# Sequence variants of a minibinder against CyaY

The target is the iron-sulfur cluster assembly protein CyaY from Aquabacterium.

Target sequence: MPIPATPAETGAVSPSVATLSDVQYHEAVQAALSRIERTVDRWLEDDVIDIDGARTGNMLTLSLPDRSQLIVNAQPPLQELWLAARRGGFHFKLDATGAWRDSRSGQEFFALLSECASEQSRVTLQF

Starting binder sequence: SADRELTLEESNDIAESVLKKLGSDSPDAKALISMLRMQDAAVQEGAKKGGNPLYIKSNDLRKILKYVFRSDGEKAERVIDEFIAKLN

The predicted pose of the binder on its target:
């Protein structure tokens, strides 16, 4: 089993265990943001809807035709993914299956994002 | 209570207070403040009151701000605690 960078010291405790979890978190965040960006770009190309996506670091802002926004951002110290929408704000954690789940409701991130985008655009959208 | 829910406006005010008191020109802190303002605007633009408002737990905000301010994390935490105490 390959282990990311092994500490030089022979200590019993290895601080690098959090590093492996951080790598998984970062990869899952980038996968989610990239999927959103590709989806929005595809909708524009296919003349489905004109949603403008703008990325700043680990934050993705979607501007809908009615000038409302959906904002998705990472929170690394919490290992969360956040969604701000007209419906409200939601916080997601990565579960054992690799899905982003709201800790309150258990709702999956892309399902909720799709609902919020559909409400704000008045077009049925599925990310 | 040590862990209370904060509105985005309260969270942003705390982050701004920490930035001012530490005297730091922290790009990460400024980016956080900008992000919180954008999220607040997104939730409140055309929004329905009393729905599912976006709140941040104070302990979560502490973790975020300690992360953003790194070596000044203990000073940041004291400013956070002072601000939250005034909200009670």

All structures here are predicted, and the binding outcomes are computed from them rather than measured.

## 1. I64->R

The starting binder is the first template, the best design so far on which a variant is built. Its I64, in helix 3, rests against target Q75, P77, L78 and W82. Benchmarked against the template, the I64->R variant ranks far lower for predicted binding.

The variant cannot be placed reliably on the target. Isoleucine suits the largely nonpolar surface made by proline, leucine and tryptophan, whereas arginine probably brings too much length and a charge that is costly to bury. The template keeps I64.

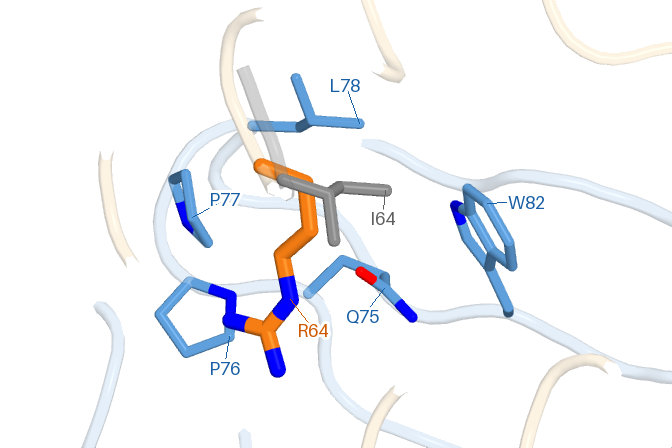
The I64->R site with target Q75, P76, P77, L78 and W82, showing the old side chain in gray, the new one in orange and target residues in blue. Dashes in these pictures mark polar contacts in a single prediction; some don't hold up in repeat predictions, and the text doesn't count them.

## 2. I56->W

I56, in strand 2 of the binder, lies against target W82. For this binder, I56->W is predicted to hinder binding severely.

The new tryptophan still meets W82, but the binder shifts. Its Y55 gains packing and a hydrogen bond with target R104, while its Q39 loses a hydrogen bond to target N73, and its V43 and L54 part from target G88 and H91, respectively. The large ring apparently fits only by displacing the surrounding interface. I56 stays.

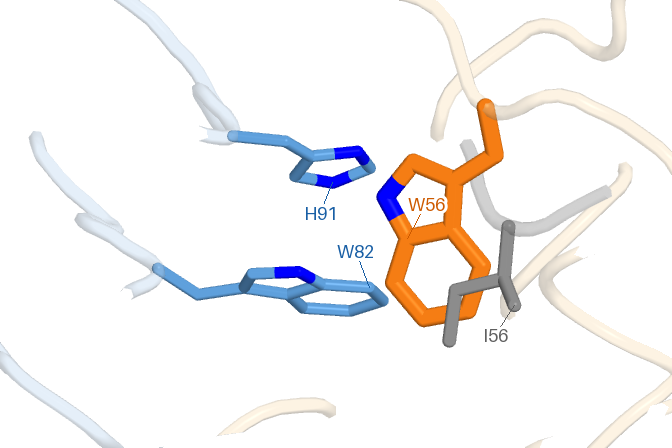
The I56->W site with target W82 and H91.

## 3. P53->Q

P53 sits in a binder loop and makes no lasting contact with the target. With P53->Q, the modelled complex stays about as stable as before.

Glutamine finds no steady partner either, which probably explains why a flexible polar residue can stand in for the rigid proline. The mutation is not carried forward.

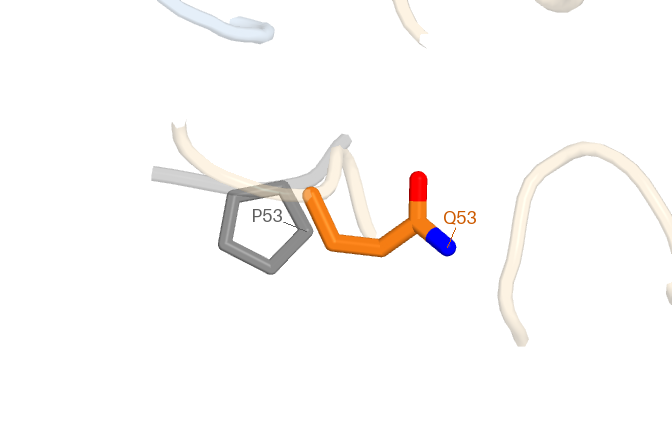
The P53->Q site, with no target residue near enough to be drawn.

## 4. Y67->I

Y67, in binder helix 3, leans on target P77. Once Y67->I is introduced, the predicted interaction between binder and target weakens.

Isoleucine still touches P77. Elsewhere, binder I64 loses contact with target Q75, and binder E5 gains a salt bridge to target R104. Aromatic faces pair well with proline rings, and a branched aliphatic group may be a poor substitute. The template retains Y67.

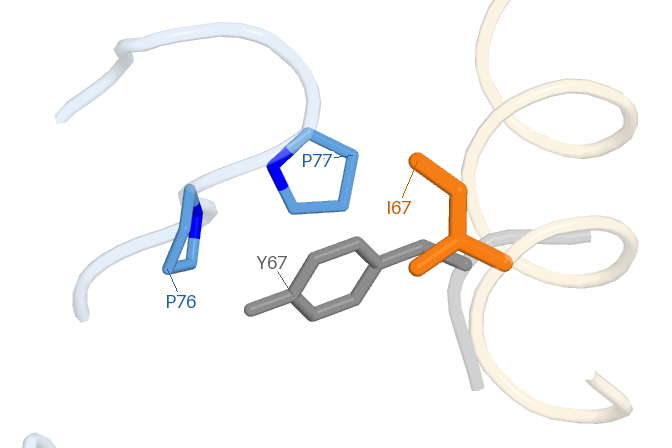
The Y67->I site with target P76 and P77.

## 5. E5->I

E5, in binder strand 1, only grazes target R104 in the template. Binding is computed for E5->I, which neither helps nor hurts appreciably.

Isoleucine has no persistent contact with the target. The glutamate seems too peripheral for the loss of its charge to matter, and the template is unchanged.

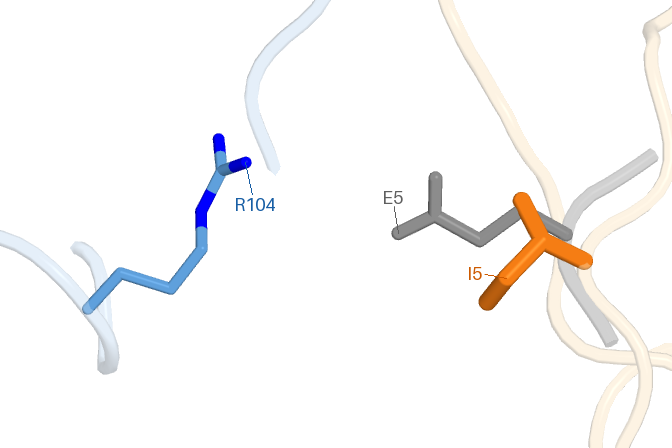
The E5->I site with target R104.

## 6. Y67->L

This mutation puts leucine in place of the binder tyrosine that rests on target P77. The prediction for Y67->L on this target is a probable impairment.

Leucine behaves as isoleucine does: the P77 contact survives, binder I64 leaves target Q75, and binder E5 pairs with target R104. Two differently branched side chains give the same result, suggesting that hydrophobicity alone cannot replace the size or flat ring of tyrosine. Y67 stays.

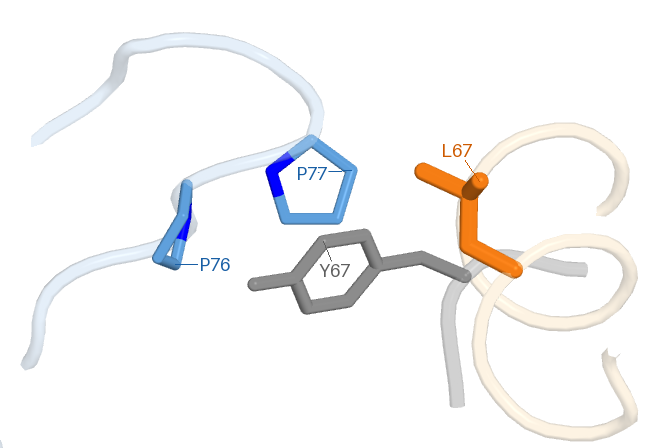
The Y67->L site with target P76 and P77.

## 7. K63->N

K63, in binder helix 3, lies along target L78. Benchmarked against the template, the K63->N variant ranks about equally for predicted binding.

The shorter asparagine gives up L78 and merely brushes target P77, so the lysine contact appears dispensable. Binder I64 again loses target Q75, this time without a penalty, which argues that this loss alone does not explain the results at position 67. The mutation is not adopted.

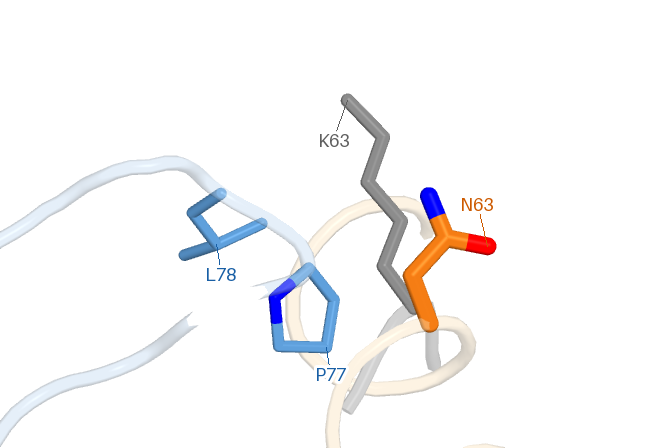
The K63->N site with target P77 and L78.

## 8. M35->T

M35, in binder helix 2, touches target M59 and N73. For this binder, M35->T is expected to be roughly binding-neutral.

Threonine keeps the contact with M59 but no longer reaches N73. A nonpolar methionine probably gains little from lying against that polar amide, so little is lost. M35 remains in the template.

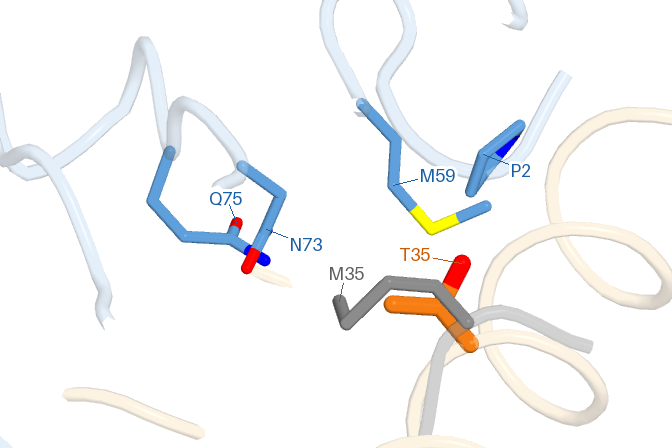
The M35->T site with target P2, M59, N73 and Q75.

## 9. D60->L

D60, in binder helix 3, contacts target L78 and sits near the like charge of target E80. Owing to D60->L, the modelled complex weakens greatly.

No dependable binding arrangement emerges, so there are no new contacts to explain the result. Leucine might seem ideal for removing a repulsion and matching L78, but the aspartate may support the binder's local structure or suit a position that needs to stay hydrated. D60 is kept.

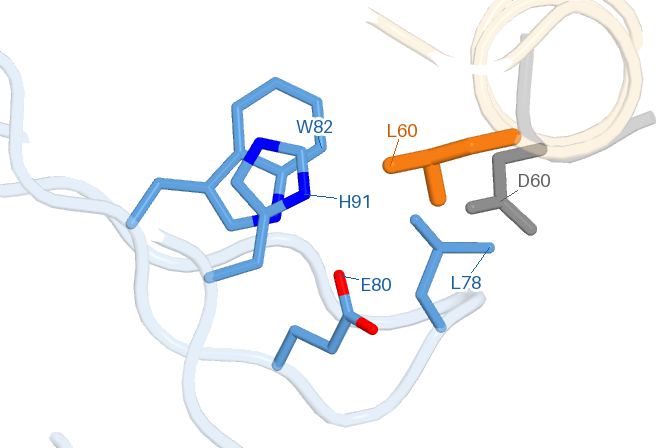
The D60->L variant laid onto the template's pose, with target L78, E80, W82 and H91.

## 10. A42->V

A42, in binder helix 2, meets A84 in a target strand. Once A42->V is introduced, the predicted interaction with the target strengthens.

Valine keeps A84 and also reaches target I71 and A85. Its two extra methyl groups probably fill spare room over this nonpolar part of the sheet. The gain comes even though binder M38 loses target T61 and binder K49 approaches the like charge of target R86. This variant becomes the template.

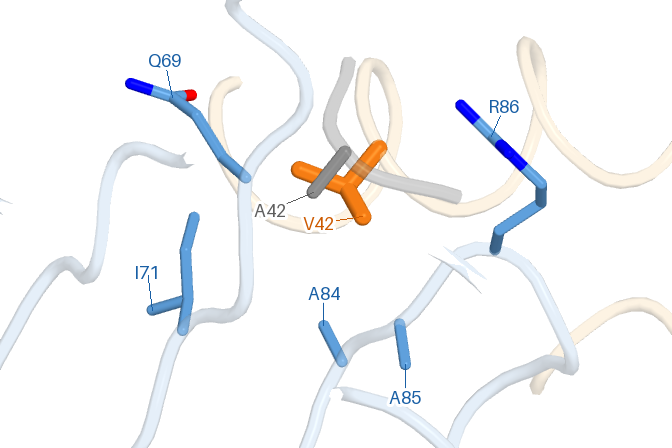
The A42->V site with target Q69, I71, A84, A85 and R86.

## 11. E5->M

In the new template, binder E5 forms a salt bridge with target R104. Binding is computed for E5->M, which brings neither clear benefit nor clear harm.

Methionine loses the bridge and makes no steady contact in its place. An ion pair at the edge of an interface competes with water and often contributes little, a reading that fits both mutations at this position. E5 stays.

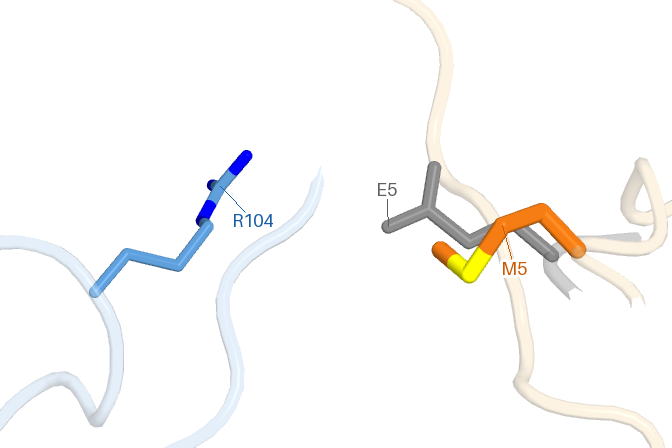
The E5->M site with target R104.

## 12. V43->R

V43, in binder helix 2, now lightly skims target A84, A85, G88 and G89. For V43->R on this target, the computed verdict is a probable impairment.

Arginine finds no stable partner, and binder L54 loses its contact with target H91. This patch of alanines and glycines offers no acidic side chain, so the long, charged residue may simply disturb nearby packing. The template keeps V43.

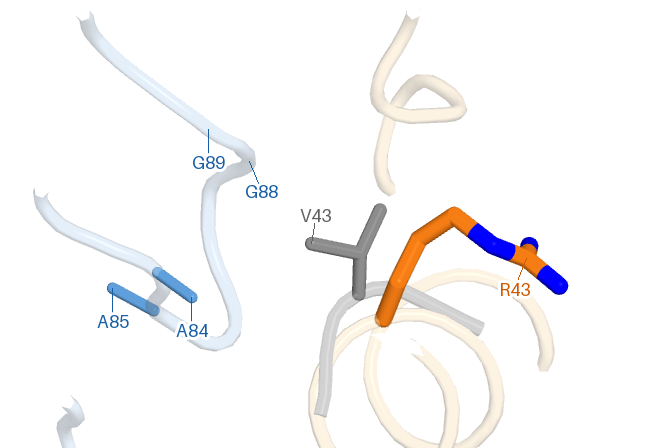
The V43->R site with target A84, A85, G88 and G89.

## 13. L54->M

L54, in a binder loop, rests on target G89 and H91. Benchmarked against the template, the L54->M variant ranks far higher for predicted binding.

Methionine retains G89 and trades its packing against H91 for target W82. Next door, binder Y55 gains a backbone hydrogen bond to H91, while binder V42 and K49 come to rest against target Q69 and R86, respectively. The longer, unbranched chain probably reaches the tryptophan while letting the whole region settle closer. The new template carries A42->V + L54->M.

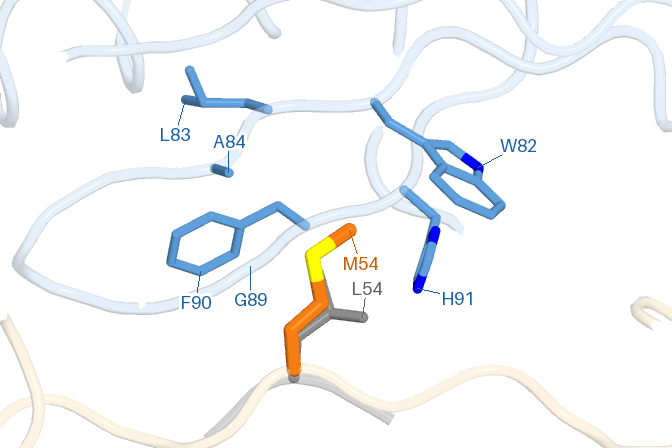
The L54->M site with target W82, L83, A84, G89, F90 and H91.

## 14. M54->T

The template's M54 spans target W82 and G89. For this binder, M54->T is predicted to hinder binding.

Threonine touches G89 and hydrogen-bonds to its backbone but falls short of W82. Binder Y55 loses its backbone bond to target H91, and binder V42 loses target Q69. A salt bridge from binder E5 to target R104 and a hydrogen bond from binder Q39 to target N73 do not compensate. Since neither leucine nor threonine contacts W82, nonpolar reach is the likely advantage of M54, which is retained.

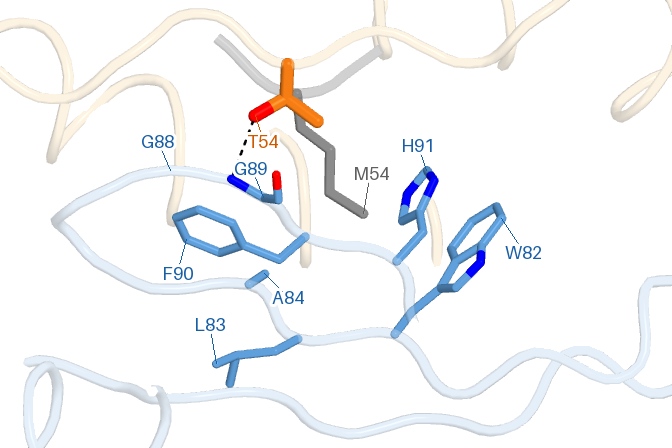
The M54->T site with target W82, L83, A84, G88, G89, F90 and H91.

## 15. D60->Y

Binder D60 still lies against target L78, close to the negative charge of target E80. Owing to D60->Y, the predicted complex weakens sharply.

Tyrosine keeps the L78 contact. Binder Q39 gains a hydrogen bond to target N73, but binder Y55 loses its backbone bond to target H91. These changes do not clearly account for so large a drop. Together with the leucine variant, the result suggests that the small size or charge of aspartate matters more than relief from E80. D60 stays.

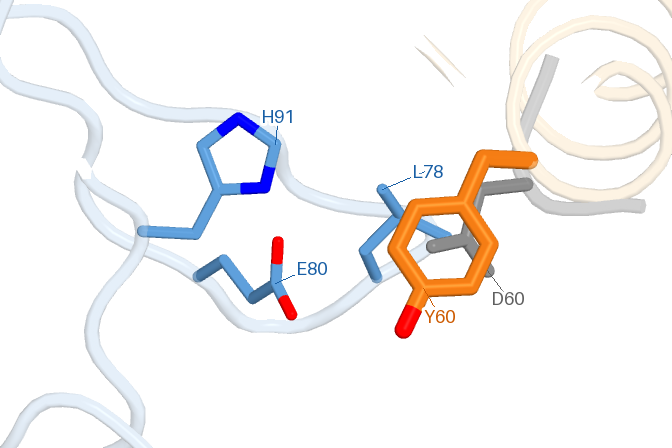
The D60->Y site with target L78, E80 and H91.

## 16. M35->Q

Binder M35 continues to touch target M59 and N73. Once M35->Q is introduced, the modelled interaction between binder and target strengthens.

Glutamine preserves the M59 contact and forms a hydrogen bond with N73. Binder E5 also regains its salt bridge to target R104, and binder M54 adds target H91. Glutamine probably succeeds by combining the reach of methionine with a polar tip, whereas threonine is polar but short. The mutation is carried forward.

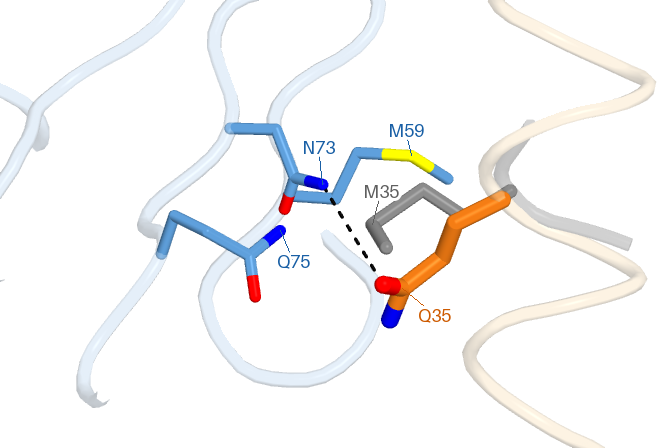
The M35->Q site with target M59, N73 and Q75.

## The resulting design

The best design overall carries M35->Q + A42->V + L54->M. It ranks far above the starting binder for predicted binding, and its interface is modelled with confidence.

Final binder sequence: SADRELTLEESNDIAESVLKKLGSDSPDAKALISQLRMQDAVVQEGAKKGGNPMYIKSNDLRKILKYVFRSDGEKAERVIDEFIAKLN

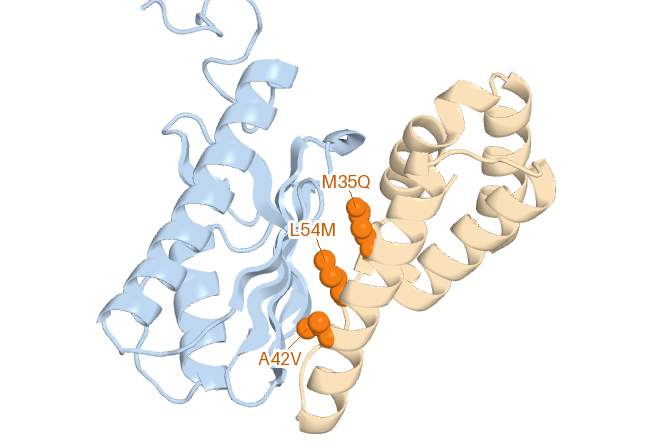
The whole final complex, with the target in pale blue, the binder in pale orange and the side chains from M35->Q + A42->V + L54->M as orange spheres.

## What the target asks of a binder

Along the target's strands, the predictions favor side chains closely matched to the available space. Binder position 42 prefers valine to alanine over target I71, A84 and A85. Position 54 does best with a long, flexible, nonpolar chain that reaches target W82, accompanied by a backbone hydrogen bond from binder Y55 to target H91. Position 35 benefits from an amide that can bond to target N73 while its stem lies against target M59.

Around target P77, L78 and W82, the predictions favor keeping isoleucine at binder positions 56 and 64, the aromatic tyrosine at 67 and the small, acidic aspartate at 60, despite its like-charged neighbor. They disfavor arginine at 43 or 64, tryptophan at 56, a short polar residue at 54, aliphatic replacements at 67 and larger hydrophobic residues at 60. The mutations tried at binder positions 5, 53 and 63 make little difference, and the salt bridge to target R104 appears to matter much less than a close fit against the target's nonpolar surface.